# Designing a minibinder against an Rrf2 family transcriptional regulator

The target is an Rrf2 family transcriptional regulator from Candidatus Sungbacteria.

Target sequence: MRHSKESKGMRRKIDYAIILVDRLKRAKELFVDVSVVAHESLLPYAFLEKVAQELKRKGLLESKRGAGGGYRLAKTHRKVSTGEIINLFYRPYEVCPLLRNKKGR

Starting binder sequence: DDDDDEEEDEARFRIRRRIAYILVKEFGDEKDAQEFVRILLKIRRGEATESDLEKLEEIFRRLGRKRNKFPGGFAALYYFLTDLIDDVED

Modelled complex:
């Protein structure tokens, strides 16, 4: 089965989002610089920063500028599941095509 | 040039393996997460045995019994993880 450029890009975005949020969960209330996460996880900084900004726009993360700044999980999302992160980018029927028919009526 | 492609493939495998670990730990447990990624490495190397595949099946069975909160339920989680396995095998 071939992987299209769009499918590969979405998987990359979701993978990075999961890794970023998992790291921020461990930091609890502390802000973490995206460069630290990128270095620790060997991920491209520019793409990870775009993912962080998108998650901020979705209300999952908050940011702080300056020394000691970066990103953290918003207080109400400190226990967000990886399933919920995937669902921000895919609906359940996009993960499992069989679910699509039940909604298609 | 060929080395660059292998480096990207290894980086991709490392990331996908980490995703698998995170998911199985969250919706299963740490022991199964560690076993899942151990088996993934063997699958990628073409070294997975019948016993390894049987253990993988047991992990999926345990995930299905936990009634986890994955959106779309176990069916969607199973689909996501099997797609990941297929991806790392290539």
């Amino acid at each position: 089965m071939r992987h299209s450029k769009e499918s590969k890009g979405m998987r990359r975005k979701i993978d990075y989002a999961i890794i970023l949020v998992d790291r921020l969960k461990r930091a609890k209330e502390l802000f973490v610089d995206v460069s630290v996460v990128a270095h620790e996880s060997l991920l491209p900084y520019a793409f990870l920063e775009k993912v962080a900004q998108e998650l901020k726009r979705k209300g999952l993360l908050e940011s702080k500028r300056g020394a000691g700044g970066g990103y953290r999980l918003a207080k109400t999302h400190r226990k967000v599941s990886t399933g919920e992160i995937i669902n921000l980018f895919y609906r359940p029927y996009e993960v499992c095509p069989l679910l699509r028919n039940k909604k298609g009526r | 040039d060929d080395d660059d492609d292998e480096e990207e493939d290894e980086a991709r495998f490392r990331i996908r393996r980490r995703i698998a670990y995170i998911l199985v730990k969250e919706f299963g447990d740490e022991k199964d997460a560690q076993e899942f990624v151990r088996i993934l490495l063997k699958i990628r190397r073409g070294e997975a045995t019948e016993s390894d595949l049987e253990k993988l099946e047991e992990i999926f069975r345990r995930l299905g019994r936990k009634r986890n909160k994955f959106p779309g339920g176990f069916a969607a989680l199973y689909y996501f993880l099997t797609d990941l396995i297929d991806d790392v095998e290539d």

All structures and binding outcomes here are predictions drawn from a computed model of the interface, not measurements.

## The binder's first and fourth helices

Trial 1 changes the binder's Glu26 to Gln in helix 1 and Pro71 to Ser in the loop before helix 4. The modelled interface deteriorates sharply. Glu26 normally hydrogen-bonds to the target's Thr82, while Pro71 rests against target Gly83 and Asn87. The variant cannot be placed reliably, so the cost of each edit is unknown.

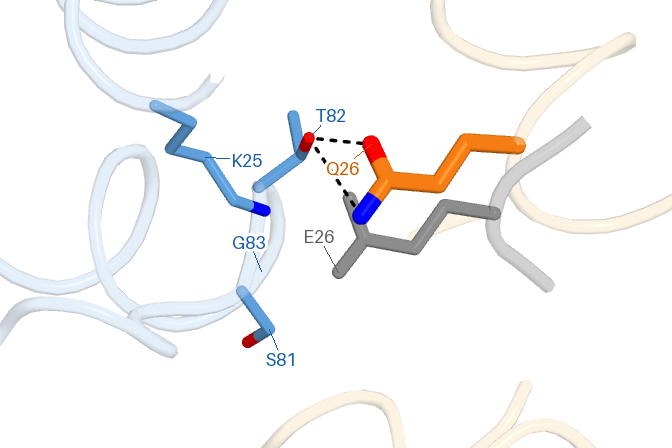
Glu26 to Gln near target Lys25, Ser81 and Thr82, with the old side chain gray, the new one orange and target residues blue. Throughout, dashed lines are the polar contacts of just the one model drawn; the description keeps to bonds found in a majority of the models.

Trial 2 pairs Arg18 to Gln in helix 1 with Asp87 to Gln in helix 4, and the modelled interface deteriorates. Gln18 still meets target Ile19 and removes a like charge near target Arg26, but loses the hydrogen bond to target Ser41. Neutral Gln87 cannot replace the aspartate's salt bridge to target Arg11. These lost polar contacts probably outweigh any relief from repulsion.

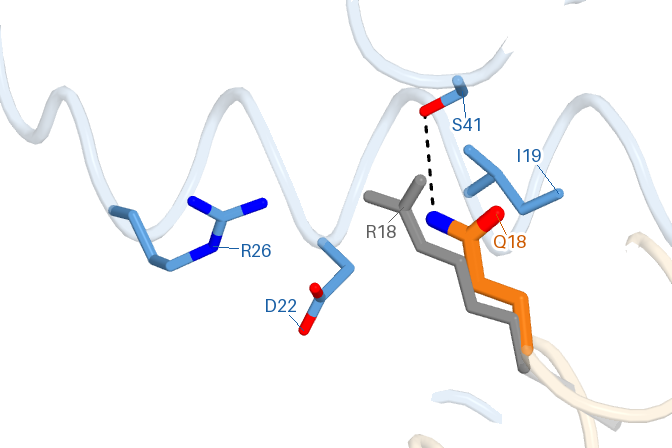
Arg18 to Gln beside target Ile19, Arg26 and Ser41.

In trial 3, both edits lie in helix 4: Tyr79 to Met and Asp83 to Trp. The result is a large deterioration of the modelled interface. Met79 exchanges the tyrosine's contact with target Pro97 for target Val95 and Leu99, and the binder shifts. Trp83 lies against target Arg11 but cannot form the former salt bridge, again suggesting that this arginine prefers an acidic partner.

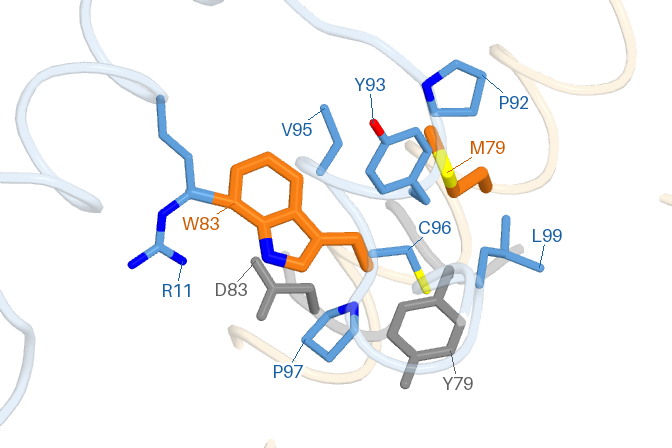
Tyr79 to Met and Asp83 to Trp, with target Arg11, Val95, Cys96, Pro97 and Leu99.

Trial 4 stays in helix 4, with Leu77 to Ala and Phe80 to His. The modelled interface improves, making this the running best. Phe80 contacted target Ile86 and Val95; His80 lies against target Ile14 and Ile86 and hydrogen-bonds to target Asp15. Histidine thus offers both a ring for packing and a polar group.

Leu77 had no consistent partner, whereas Ala77 grazes target Thr82, Gly83 and Ile86. The binder also repositions: its Gly72 backbone bonds to target Ser81, Ala76 meets target Gly83, and Asp87 adds packing to its salt bridge. The smaller residue may permit this fit, but the two edits cannot be credited separately.

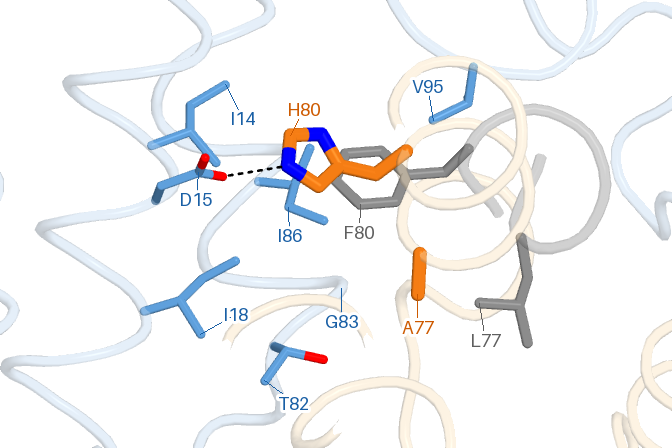
Leu77 to Ala and Phe80 to His among target Ile14, Asp15, Thr82 and Ile86.

## The middle of helix 1

Trial 5 makes the edits Arg18 to Leu and Ile19 to Asn. The modelled interface is essentially unchanged, and neither edit is kept. Leu18 stays against target Ile19, shedding both the Ser41 hydrogen bond and the nearby like charge. Asn19 gives up contact with target Ile19 but bonds to the backbone of target Asp15. The gains and losses may cancel.

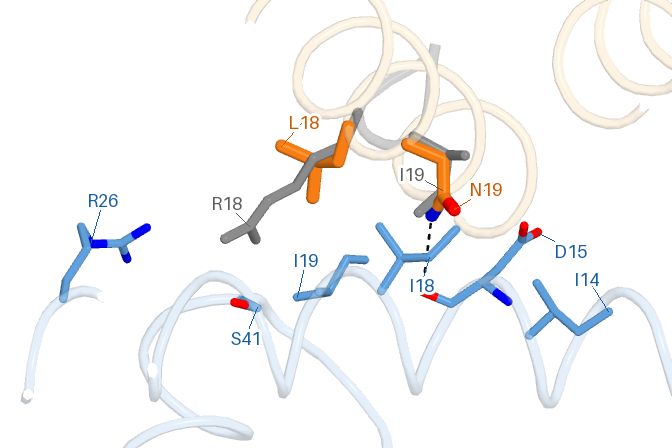
Arg18 to Leu and Ile19 to Asn near target Asp15, Ile18, Ile19 and Ser41.

## The loop and helix 4

With Gly73 to Ile in the loop and Asp87 to Glu, trial 6 makes the modelled interface deteriorate markedly. Ile73 presses against target Gly83 and Glu84, which the glycine only skimmed, and the contacts that binder Gly72 and Ala76 gained in trial 4 disappear. Added bulk may hold the loop away. Glu87 also loses the salt bridge to target Arg11.

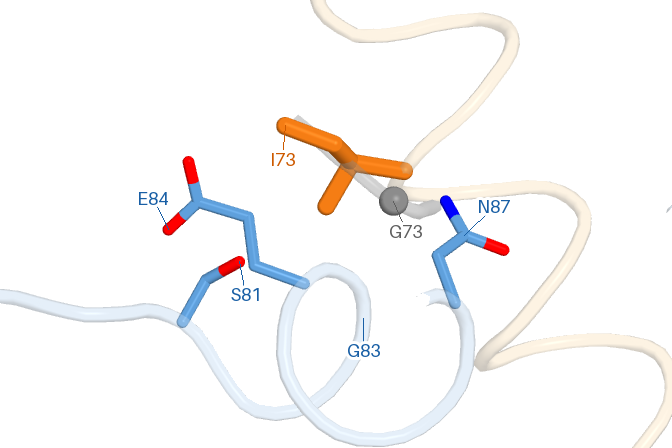
Gly73 to Ile beside target Ser81, Gly83, Glu84 and Asn87.

Trial 7 combines Pro71 to Val with His80 to Gln, and the modelled interface deteriorates greatly. Pro71 only brushed target Glu84, but His80 engaged target Ile14, Asp15 and Ile86. Neither replacement finds a lasting partner, and the binder moves, losing its links from Gly72 and Asp87. Although glutamine can hydrogen-bond, it may lack the shape this site needs.

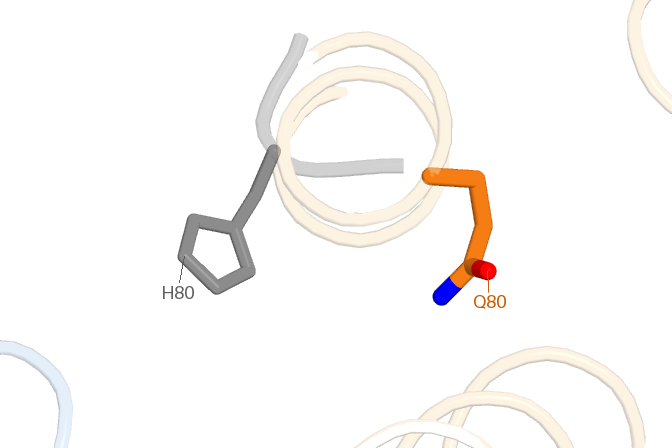
His80 to Gln, with the old binder laid onto the new pose and no target residue near enough to draw.

Trial 8 changes Phe27 to Asn in helix 1 and Ala76 to Thr in helix 4. A steep deterioration of the modelled interface follows. Asn27 retains only a light touch on target Thr82, where phenylalanine also grazed Ser81 and Gly83. Thr76 gains a hydrogen bond to target Asn87 but leaves target Gly83, and binder Gly72 loses its backbone bond. A new hydrogen bond need not compensate for a disturbed fit.

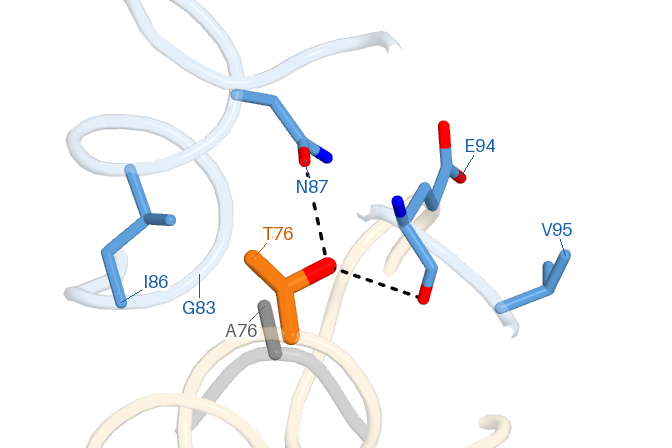
Ala76 to Thr near target Gly83, Ile86 and Asn87.

Trial 9 lengthens two acids in helix 4, Asp83 to Glu and Asp87 to Glu. The modelled interface deteriorates. Both still form salt bridges with target Arg11, but position 87 no longer packs against it, and binder Arg16 loses its salt bridge to target Asp15. Side-chain length appears to matter even when charge is conserved.

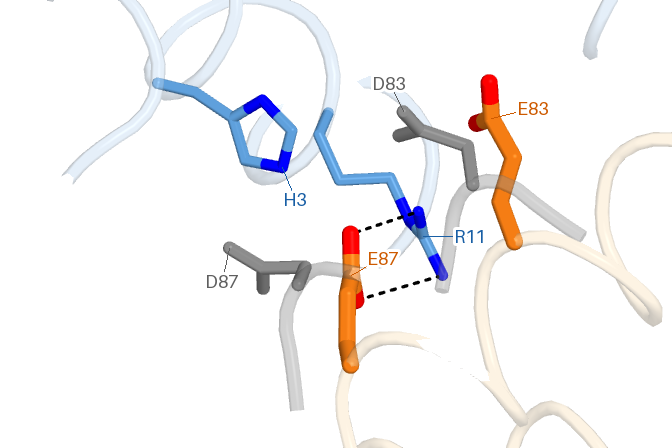
Asp83 to Glu and Asp87 to Glu, with target His3 and Arg11.

## Helix 1 and the loop

In trial 10, helix 1 receives Ile15 to Lys and Leu23 to Ile, and the modelled interface deteriorates. Ile23 preserves the contact with target Thr82. Ile15 lay against target Tyr16 and Leu43, whereas Lys15 leaves Leu43 and brings a positive charge near target Arg12. Binder Arg16 also loses its salt bridge. The lysine is the likelier cause, since it trades hydrophobic contact for possible repulsion.

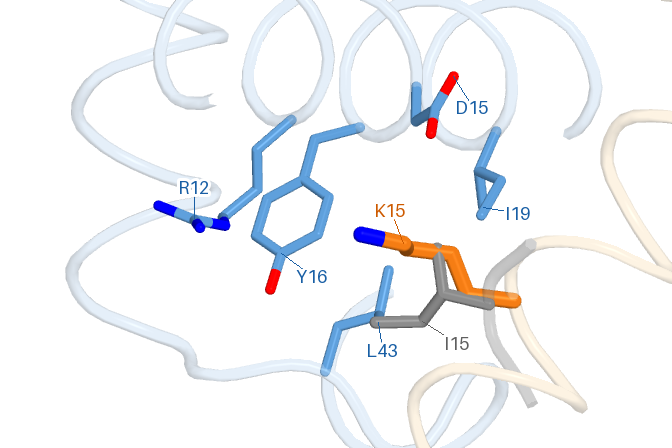
Ile15 to Lys among target Arg12, Asp15, Tyr16 and Leu43.

Trial 11 tests Ile19 to Leu with Gly72 to Asn. Here the modelled interface deteriorates severely. Leu19 keeps the same target partners, Asp15, Ile18 and Ile19. Asn72 meets target Glu84 but forfeits the backbone bond to Ser81, while binder Ala76, His80 and Asp87 each lose some packing. Glycine's backbone freedom may be what lets this loop fit.

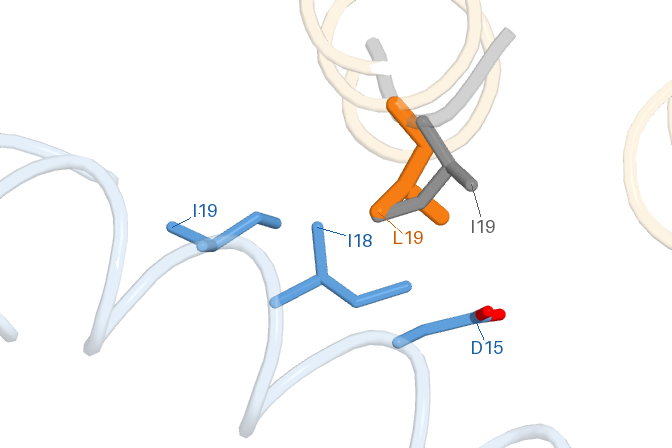
Ile19 to Leu against target Asp15, Ile18 and Ile19.

Trial 12, Pro71 to Lys in the loop and Ala75 to Thr in helix 4, leaves the modelled interface about level, and the running best stands. Position 71 loses only a glancing contact with target Glu84, and position 75 has no regular partner before or after. This tolerance suggests that the His80 edit was the larger problem in trial 7.

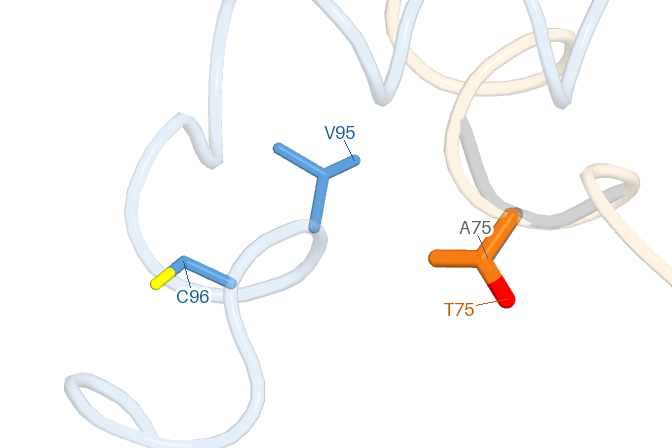
Ala75 to Thr, with target Val95 and Cys96.

Trial 13 introduces Gly72 to Ile and Asp87 to Tyr. The modelled interface deteriorates heavily. Ile72 merely brushes target Asn87, without the glycine's bond to Ser81, and Tyr87 loses hold of target Arg11. Two polar anchors vanish together, and the larger side chains supply little in return.

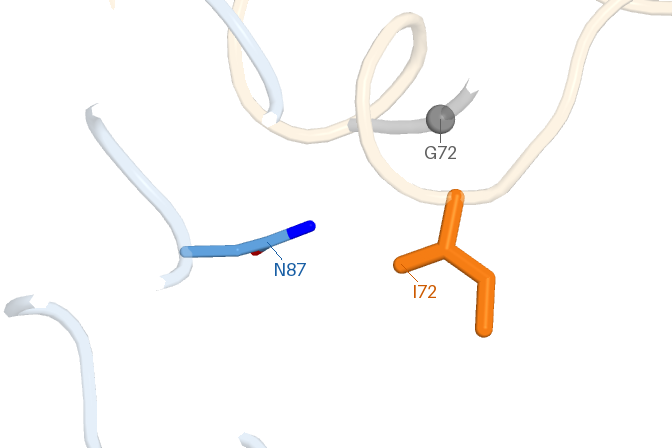
Gly72 to Ile near target Asn87, with the old binder laid onto the new pose.

## Along the binding face of helix 1

Trial 14 combines Arg14 to Leu with Ile15 to Lys, giving a large deterioration of the modelled interface. In the running best, Arg14 lies against target Leu42 and hydrogen-bonds to its backbone, which a leucine side chain cannot do. Removing Ile15 as well may undermine the hold on neighbouring target Leu43, but the variant's placement is too uncertain to show this.

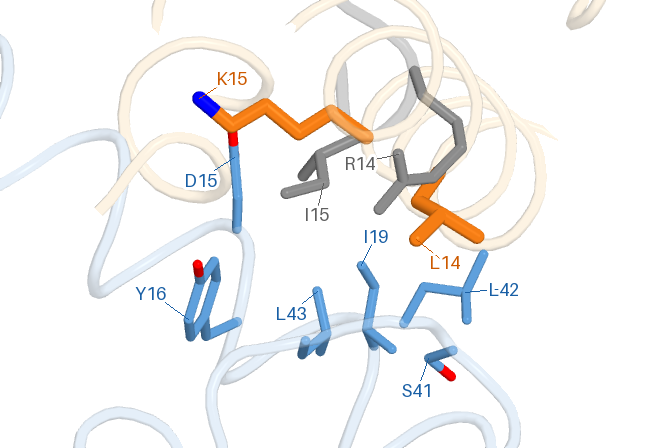
Arg14 to Leu and Ile15 to Lys near target Tyr16, Leu42 and Leu43, with the variant laid onto the earlier design's pose.

After Ile19 to Tyr and Glu26 to Ser in trial 15, the modelled interface deteriorates drastically. No dependable binding arrangement emerges. Tyrosine may be too large for the site at target Asp15, Ile18 and Ile19, and serine may be too short to reproduce glutamate's bonds to target Thr82.

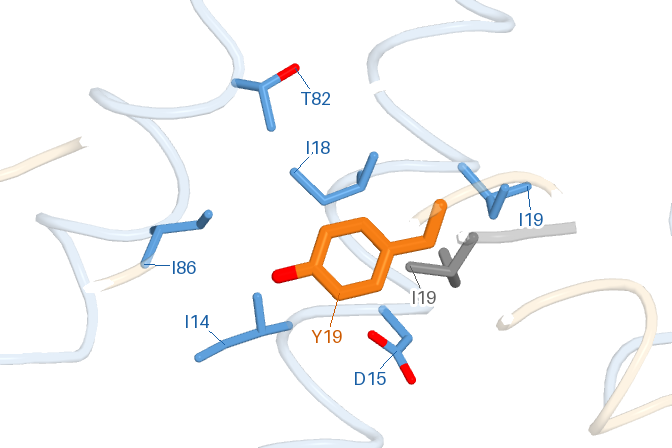
Ile19 to Tyr among target Asp15, Ile18, Ile19 and Thr82.

Trial 16 makes two conservative edits, Ile19 to Val and Leu23 to Ile. The modelled interface improves, and both pass into the running best. Val19 still contacts target Asp15, Ile18 and Ile19, and Ile23 still contacts target Thr82. Binder Asp87 even loses some packing, so the contacts do not explain the gain. A subtler match of shapes is possible.

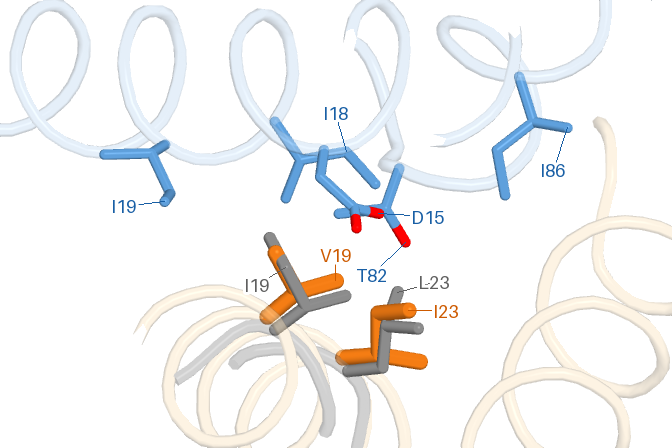
Ile19 to Val and Leu23 to Ile, with target Asp15, Ile18, Ile19 and Thr82.

Trial 17 changes Ile15 to Pro and, in helix 3, Leu53 to Ala. The modelled interface deteriorates strongly. Pro15 leaves target Tyr16 and only skims target Ile19 and Leu43. The binder shifts, losing the Arg16 salt bridge and the Gly72 backbone bond. Proline may distort helix 1, although position 53, which has no steady contact with the target, could affect the binder's own fold.

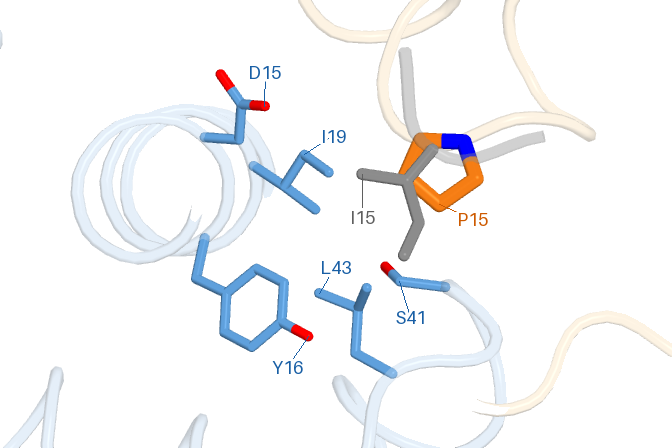
Ile15 to Pro near target Tyr16, Ile19 and Leu43.

## What the target wants from a binder

The best design comes from trial 16 and carries Ile19 to Val, Leu23 to Ile, Leu77 to Ala and Phe80 to His. Its modelled interface is confidently predicted and far better than the starting one.

Final binder sequence: DDDDDEEEDEARFRIRRRVAYIIVKEFGDEKDAQEFVRILLKIRRGEATESDLEKLEEIFRRLGRKRNKFPGGFAAAYYHLTDLIDDVED

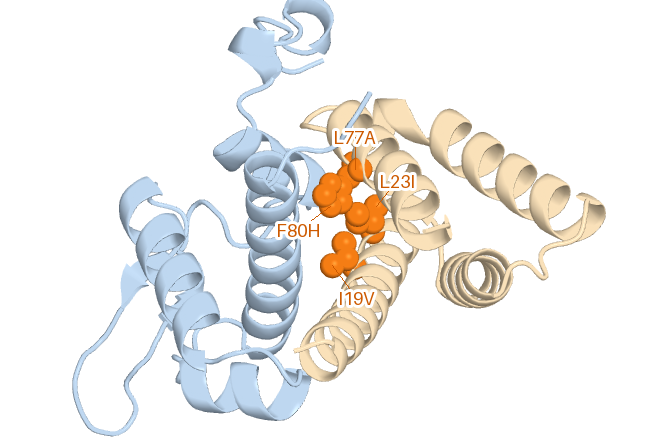
The final complex, with the target pale blue, the binder pale orange and side chains that differ from the start as orange spheres.

Along helix 1, the predictions favor modest hydrophobic side chains: Ile15 against target Tyr16 and Leu43, Val19 against target Ile18 and Ile19, and Ile23 against target Thr82. Polar residues flank them. Binder Arg14 bonds to the backbone of target Leu42, Arg16 pairs with target Asp15, and Glu26 engages target Lys25 and Thr82.

In the loop and helix 4, they favor glycine at 72 and 73 and alanine at 76 and 77, beside the target's surface from Ser81 to Ile86. His80 suits the mixed site formed by target Ile14, Asp15 and Ile86, and the short acids Asp83 and Asp87 suit target Arg11.

The predictions argue against bulk at binder positions 72, 73 and 76, lysine or proline at 15, tyrosine at 19, and neutral or longer replacements for the two aspartates, while 71 and 75 appear more tolerant. Because every trial paired two edits, these preferences for single positions remain inferences.